Recognition of a surface-adhesin protein E-like domain by a minibinder

The target is a surface-adhesin protein E-like domain-containing protein from Burkholderiales. Its binding site consists mainly of strands and their adjoining loops.

Target sequence, possibly one domain of the protein: MKKWSVCLLLICAAGSAAANWVRVRGDGVVTVLADPSTIVRSGDMVKMWSVINYAQPRIAPDGKAYSSSRQQLEFDCVENQSRSLFFSRHTDFTGWGDVIYRNESPGSWSPAPPGSVGAALRKFACHLP

Starting minibinder, 78 residues: GKSPIVVVEMTKESAKKALKYLISRKDASPEDKKNWKAQLKAVTILKAKKGKVIIEVTEEEAKIIKDAGFEFKVHPPN

Here is the predicted structure of the unmutated complex.
């Protein structure tokens, strides 16, 4: 008697690699996604990965087009200060496709302007009202 | 070059003309011309949504093309 198994090739591991993208903001130009499972808290500081999807490709100075950026930001949850620790630009949405730009140098601390993408991400990561 | 990058939205035709204008300037470096030619090629082959393209330029380049009479919308920084 052969048995069958059932194809238990559960495609479980492939589902965005366990990413839990939450839409933080969006309009017809950009959509901002955050992954709360990537939050790392250290005192008043929090780090989090996020993605920005662009409704149409943007042409970089070297002529390469990109459709998403992926970044790790660090936020001060007490003072309005944030910085980039990493970002990259990708030819497809949500960090897929080829990497056409990468910056691994931490940026300077600066306040997020009211109503900006940075302010929305800080509010999300820090659980601010 | 340390001029900050800005993101501008232009009609496809205006973007082509603006990039050709930048390429034609006598004070342009070979590296800048190489990059603008690559951007011009990209603008030409990409499908323009509603006739618009979105390109990254330096603040200096944006000023140059604005002073030359090209219209564009600046997208907010992220």

At the outset, the binder's second strand pairs with a target strand, binder I54 and E56 forming backbone hydrogen bonds with target I59. Binder Q39, A42 and V43, in the second helix, gather around I59 together with L46 and I55. Binder E56 also makes a hydrogen bond to target Y66 and a salt bridge to target R89.

All structures and binding effects here come from computation, not measurement. Each step changes the parent sequence, meaning the best binder up to that point.

In the A42M/I55V variant, predicted recognition of the target is better. Binder A42 touches only target I59, whereas the longer, flexible methionine also reaches target A65. On the second strand, valine keeps the contact that isoleucine makes with I59. The wider nonpolar coverage plausibly helps, although neither change is tested alone. Both enter the parent sequence.

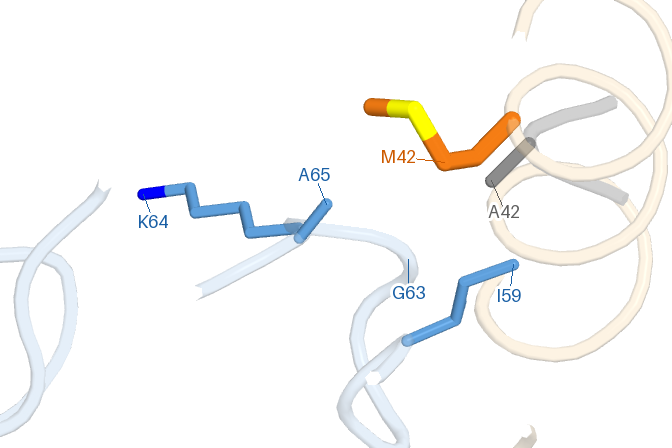
Binder change A42M, with the old side chain gray, the new one orange, and target I59, G63, K64 and A65 blue. The close-ups each come from a single predicted structure, whose polar contacts are dashed; the discussion ignores those that don't recur across predictions.

K52A, in the binder's second strand, has a neutral influence on predicted binding. Lysine and alanine both hydrogen-bond to target Q56 through the backbone, which suggests that the long, charged side chain is dispensable. The parent sequence keeps K52.

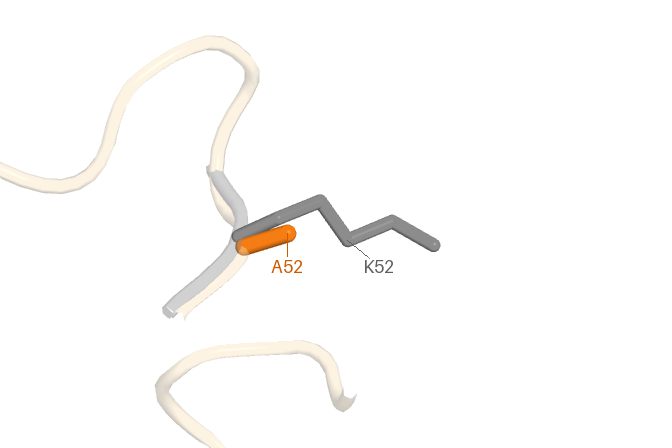
Binder change K52A, with no target residue near enough to be drawn.

With M42L/I54T, the binder likely ranks far below the parent sequence. In the parent, M42 lies against target I59 and A65, and I54 against target Q56 and R58. The variant cannot be placed reliably on the target, so its contacts are unknown. A small, polar threonine may cover the target strand poorly, and leucine lacks the reach of methionine, but either change could be responsible. Neither is kept.

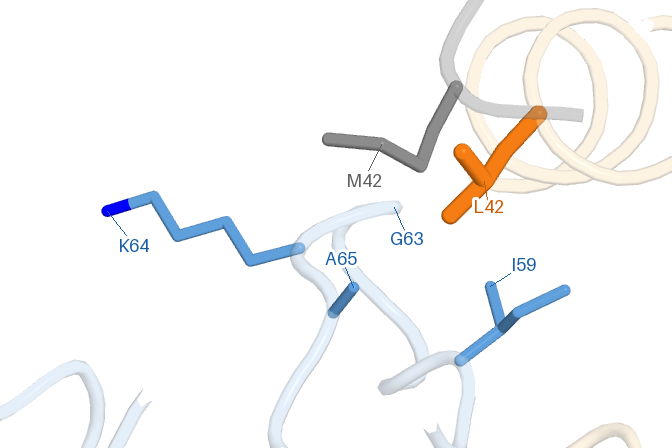
Binder change M42L beside target I59, G63, K64 and A65.

In the V55A/E56D variant, modelled recognition is intact. Binder A55 only grazes target I59, but D56 preserves the interactions of the glutamate: the backbone bond to target I59, packing against A60, P61 and Y66, the hydrogen bond to Y66 and the salt bridge to R89. Binder N35 also gains contact with target D62. A shorter acid apparently serves here, though without net benefit, and the parent sequence stands.

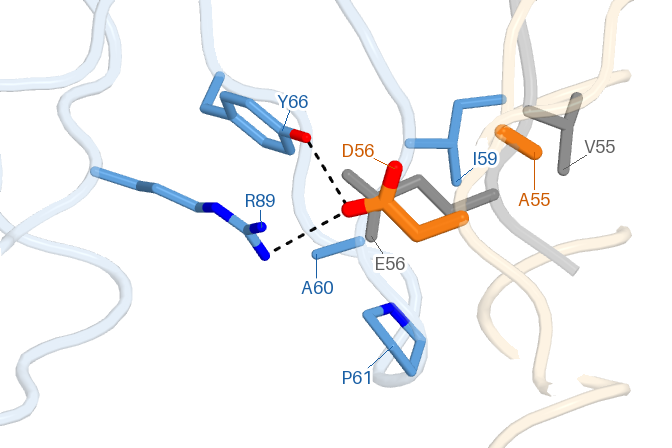
Binder changes V55A/E56D with target I59, A60, P61, Y66 and R89.

K52F/V55D, within the pairing strand, strongly disfavors predicted binding. The binder shifts on the target. Its F52 meets target I59, whereas K52 bonds to Q56, and its D55 takes up the bonds to target I59, Y66 and R89 that belong to E56 in the parent. Binder V43 and L46 lose I59, and binder K49 loses Q56. One reading is that a charge suits the nonpolar surroundings of I59 poorly, so the strand slips to give it polar partners, although the phenylalanine may contribute. The pair is discarded.

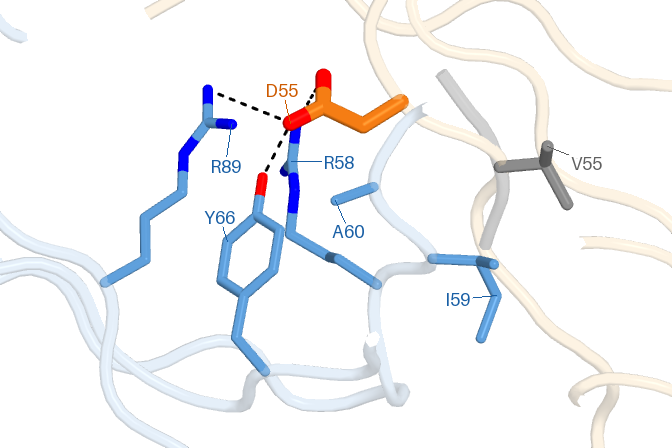
Binder change V55D with target R58, I59, A60, Y66 and R89, the old binder overlaid on the new pose.

With L46Q/I54V, the binder is expected to fall far below the parent sequence. No dependable bound arrangement emerges. Glutamine puts a polar amide where the loop residue L46 rests on target I59, while valine offers less surface than isoleucine to target Q56 and R58. Lost nonpolar packing is a reasonable explanation, but it cannot be assigned to one position. The parent is retained.

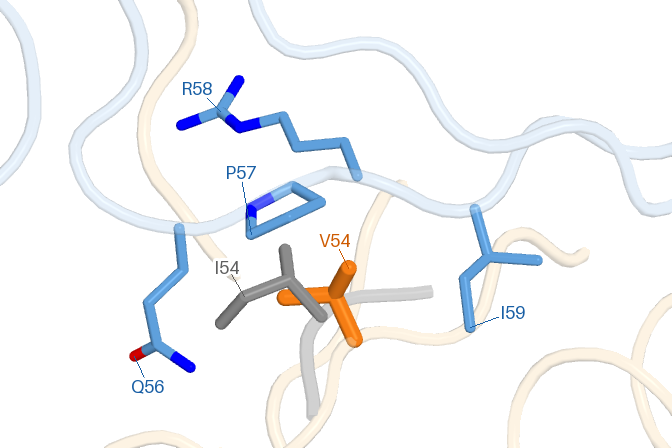
Binder change I54V, overlaid on the earlier pose, with target Q56, P57, R58 and I59.

In the I54F variant, computed recognition improves. Like isoleucine, phenylalanine lies against target Q56 and R58 and keeps the backbone bond to I59. Its broad ring may fit better against those long glutamine and arginine side chains. Elsewhere, binder Q39 gains packing with target A60, and binder E56 with target I59. In exchange, binder V55 loses its packing on I59, and the hydrogen bonds from binder K52 to target Q56 and from binder N78 to target Y54 disappear. I54F joins A42M/I55V in the parent sequence.

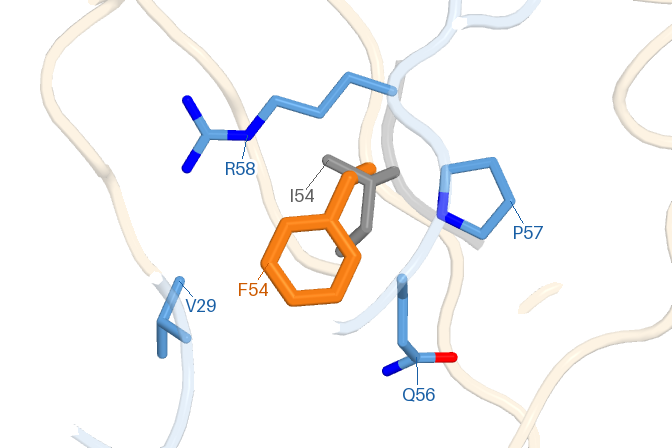
Binder change I54F among target V29, Q56, P57 and R58.

V43A, in the second helix, is predicted to leave binding about the same. Alanine nearly loses the contact that valine makes with target I59, while binder L46 gains one with target A65, perhaps in compensation. The change is not carried forward.

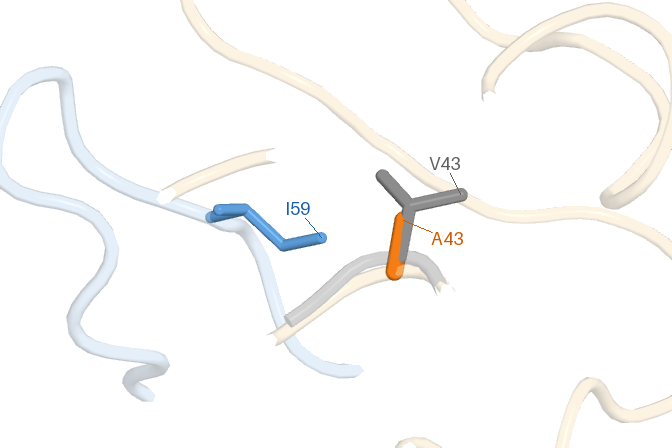
Binder change V43A next to target I59.

With E56I/N78F, the binder likely ranks far beneath the parent sequence. Its position on the target becomes uncertain. Isoleucine has no carboxylate to replace that of E56, which engages target Y66 and R89, and this loss is a plausible cause. However, the bulky ring replacing the binder's terminal N78, which touches target I52, may also interfere. Both changes are dropped.

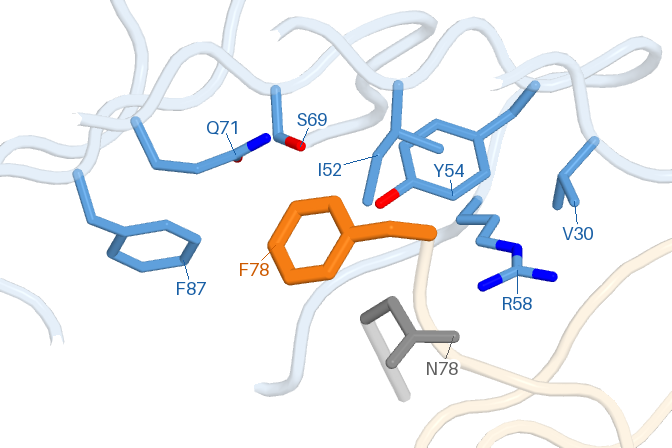
Binder change N78F, overlaid on the earlier pose, with target residues including I52, Y54, R58 and F87.

In the K49P variant, predicted recognition is preserved. In the parent, this loop lysine rests against target Q56 and forms a backbone hydrogen bond with it, whereas proline makes only marginal contact. These interactions therefore seem to contribute little. K49 stays.

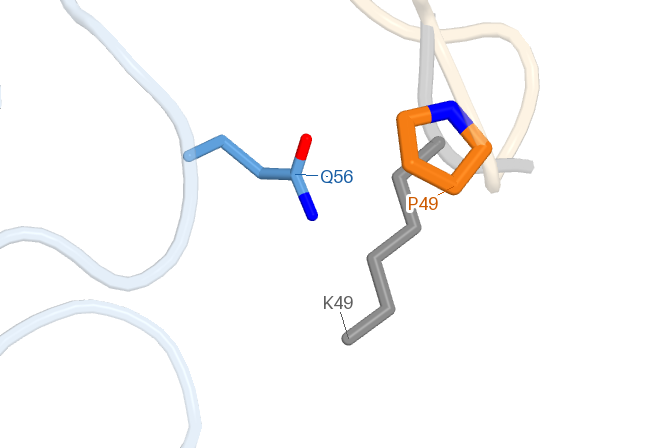
Binder change K49P near target Q56.

V8I, in the binder's first strand, has a neutral influence on modelled binding. Neither side chain makes a persistent contact with the target, so the extra carbon presumably has nothing to add to the interface. The parent sequence is unchanged.

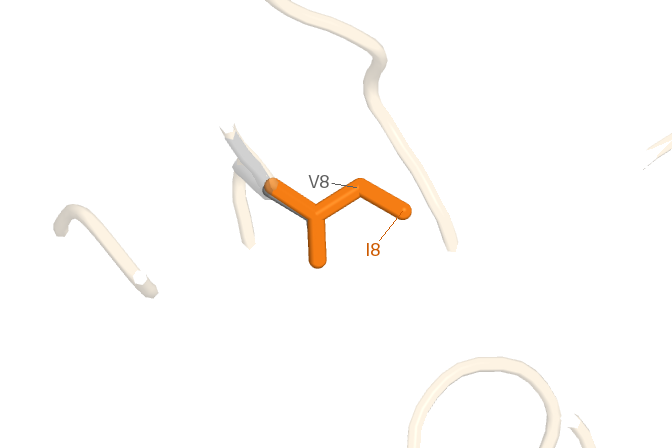
Binder change V8I, with no target residue within drawing distance.

With N35L/A48D, the binder likely ranks alongside the parent sequence. In the second helix, L35 keeps the asparagine's contact with target P61 and adds target D62. In the following loop, A48 only brushes target Q56, and D48 has no steady partner. Binder Q39 meanwhile loses its packing against target A60. The gains and losses may cancel, and neither change is adopted.

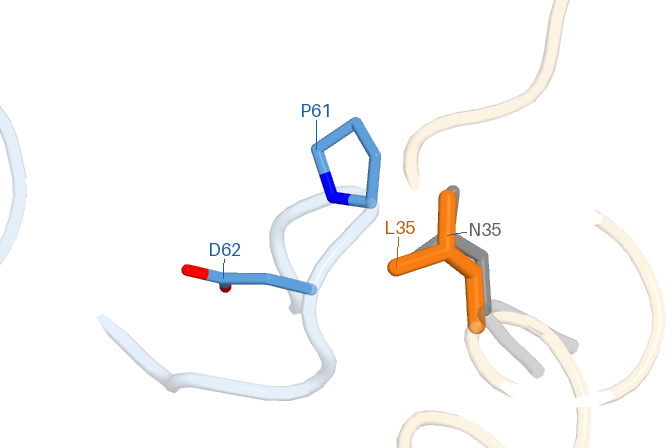
Binder change N35L beside target P61 and D62.

In the Q39Y/M42L variant, predicted recognition is far poorer. No well-defined complex results. In the parent, Q39 fits against target I59, A60 and P61 and hydrogen-bonds to the A60 backbone, an arrangement that a large, rigid tyrosine may be unable to reproduce. Yet leucine again replaces the methionine that spans target I59 and A65, and since both variants carrying M42L fare badly, it is also suspect. The parent sequence stands.

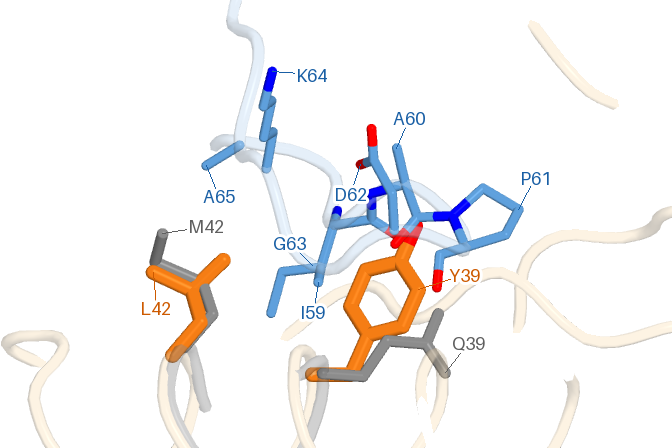
Binder changes Q39Y/M42L, overlaid on the earlier pose, with target I59 through A65.

V43T/P76Y disfavors computed binding. Binder T43 scarcely reaches target I59. Near the binder's C terminus, P76 forms a backbone hydrogen bond to target R58, whereas Y76 makes no lasting contact. Because alanine at position 43 also withdraws from I59 and is tolerated, reduced packing there is unlikely to be the whole reason. The polar hydroxyl of threonine or the lost bond to R58 may matter more. The pair is not kept.

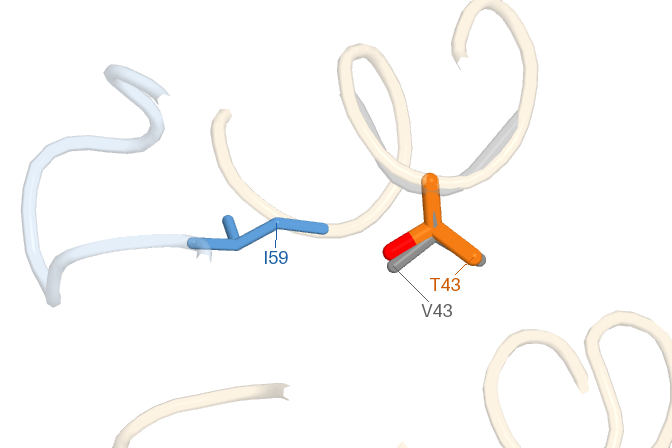
Binder change V43T next to target I59.

With V43I/E56W, the binder is expected to rank far below the parent sequence. It has no trustworthy placement on the target. Tryptophan removes the charge that pairs with target R89 and adds considerable bulk near target A60 and P61, while isoleucine may crowd target I59. The parallel with E56I/N78F suggests a need for the acid, though neither step isolates it. The parent is retained.

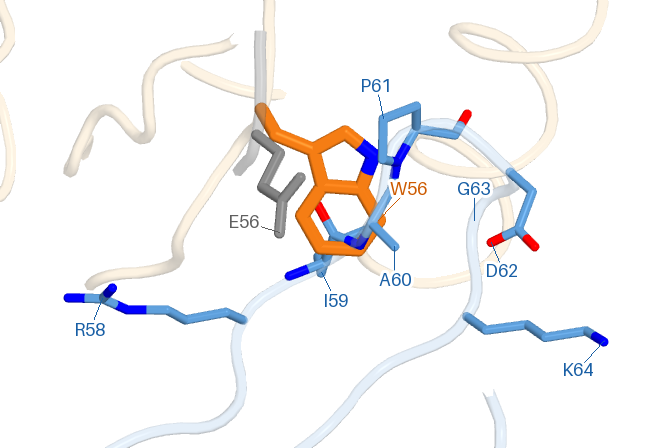
Binder change E56W, overlaid on the earlier pose, with target R58 through K64.

In the K52S variant, modelled recognition is intact. With F54 in place, binder K52 only skims target Q56, and serine does likewise. As with alanine earlier, the lysine side chain appears unimportant, and the change is not adopted.

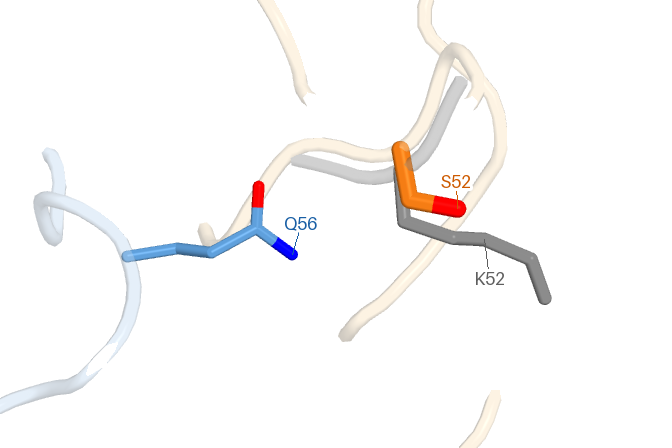
Binder change K52S near target Q56.

The best design overall carries A42M/I54F/I55V. It is predicted to be a far better binder than the starting design, and its interface is modelled with confidence.

Final sequence: GKSPIVVVEMTKESAKKALKYLISRKDASPEDKKNWKAQLKMVTILKAKKGKVFVEVTEEEAKIIKDAGFEFKVHPPN

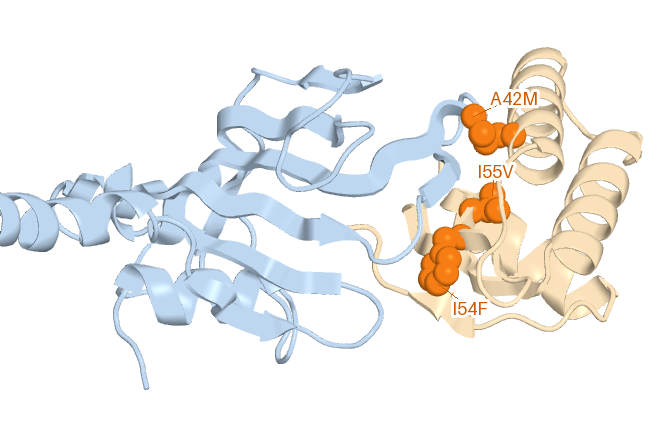
The final complex, with the target pale blue, the binder pale orange and side chains that differ from the start as orange spheres.

For this target, the predictions favor a binder strand whose positions 54 and 56 pair with the backbone of target I59. Position 54 does best with a large nonpolar side chain against target Q56 and R58, and phenylalanine there is the only gain traced to a single change. Position 56 appears to need an acid, glutamate or aspartate, facing target Y66 and R89. Around target I59, the favored binder has methionine at 42 reaching target A65, nonpolar residues at 43, 46 and 55, and glutamine at 39 bonding to the backbone of target A60.

Binder positions 8, 35, 48, 49 and 52 allow some variation, and 43 and 55 accept alanine. The predictions argue against removing the acid at 56, shrinking 54, putting polar or charged groups at 43, 46 or 55, and replacing Q39 or M42. These cautions all rest on paired changes, so they extend to the accompanying ones, isoleucine at 43 and aromatic rings at 52, 76 and 78.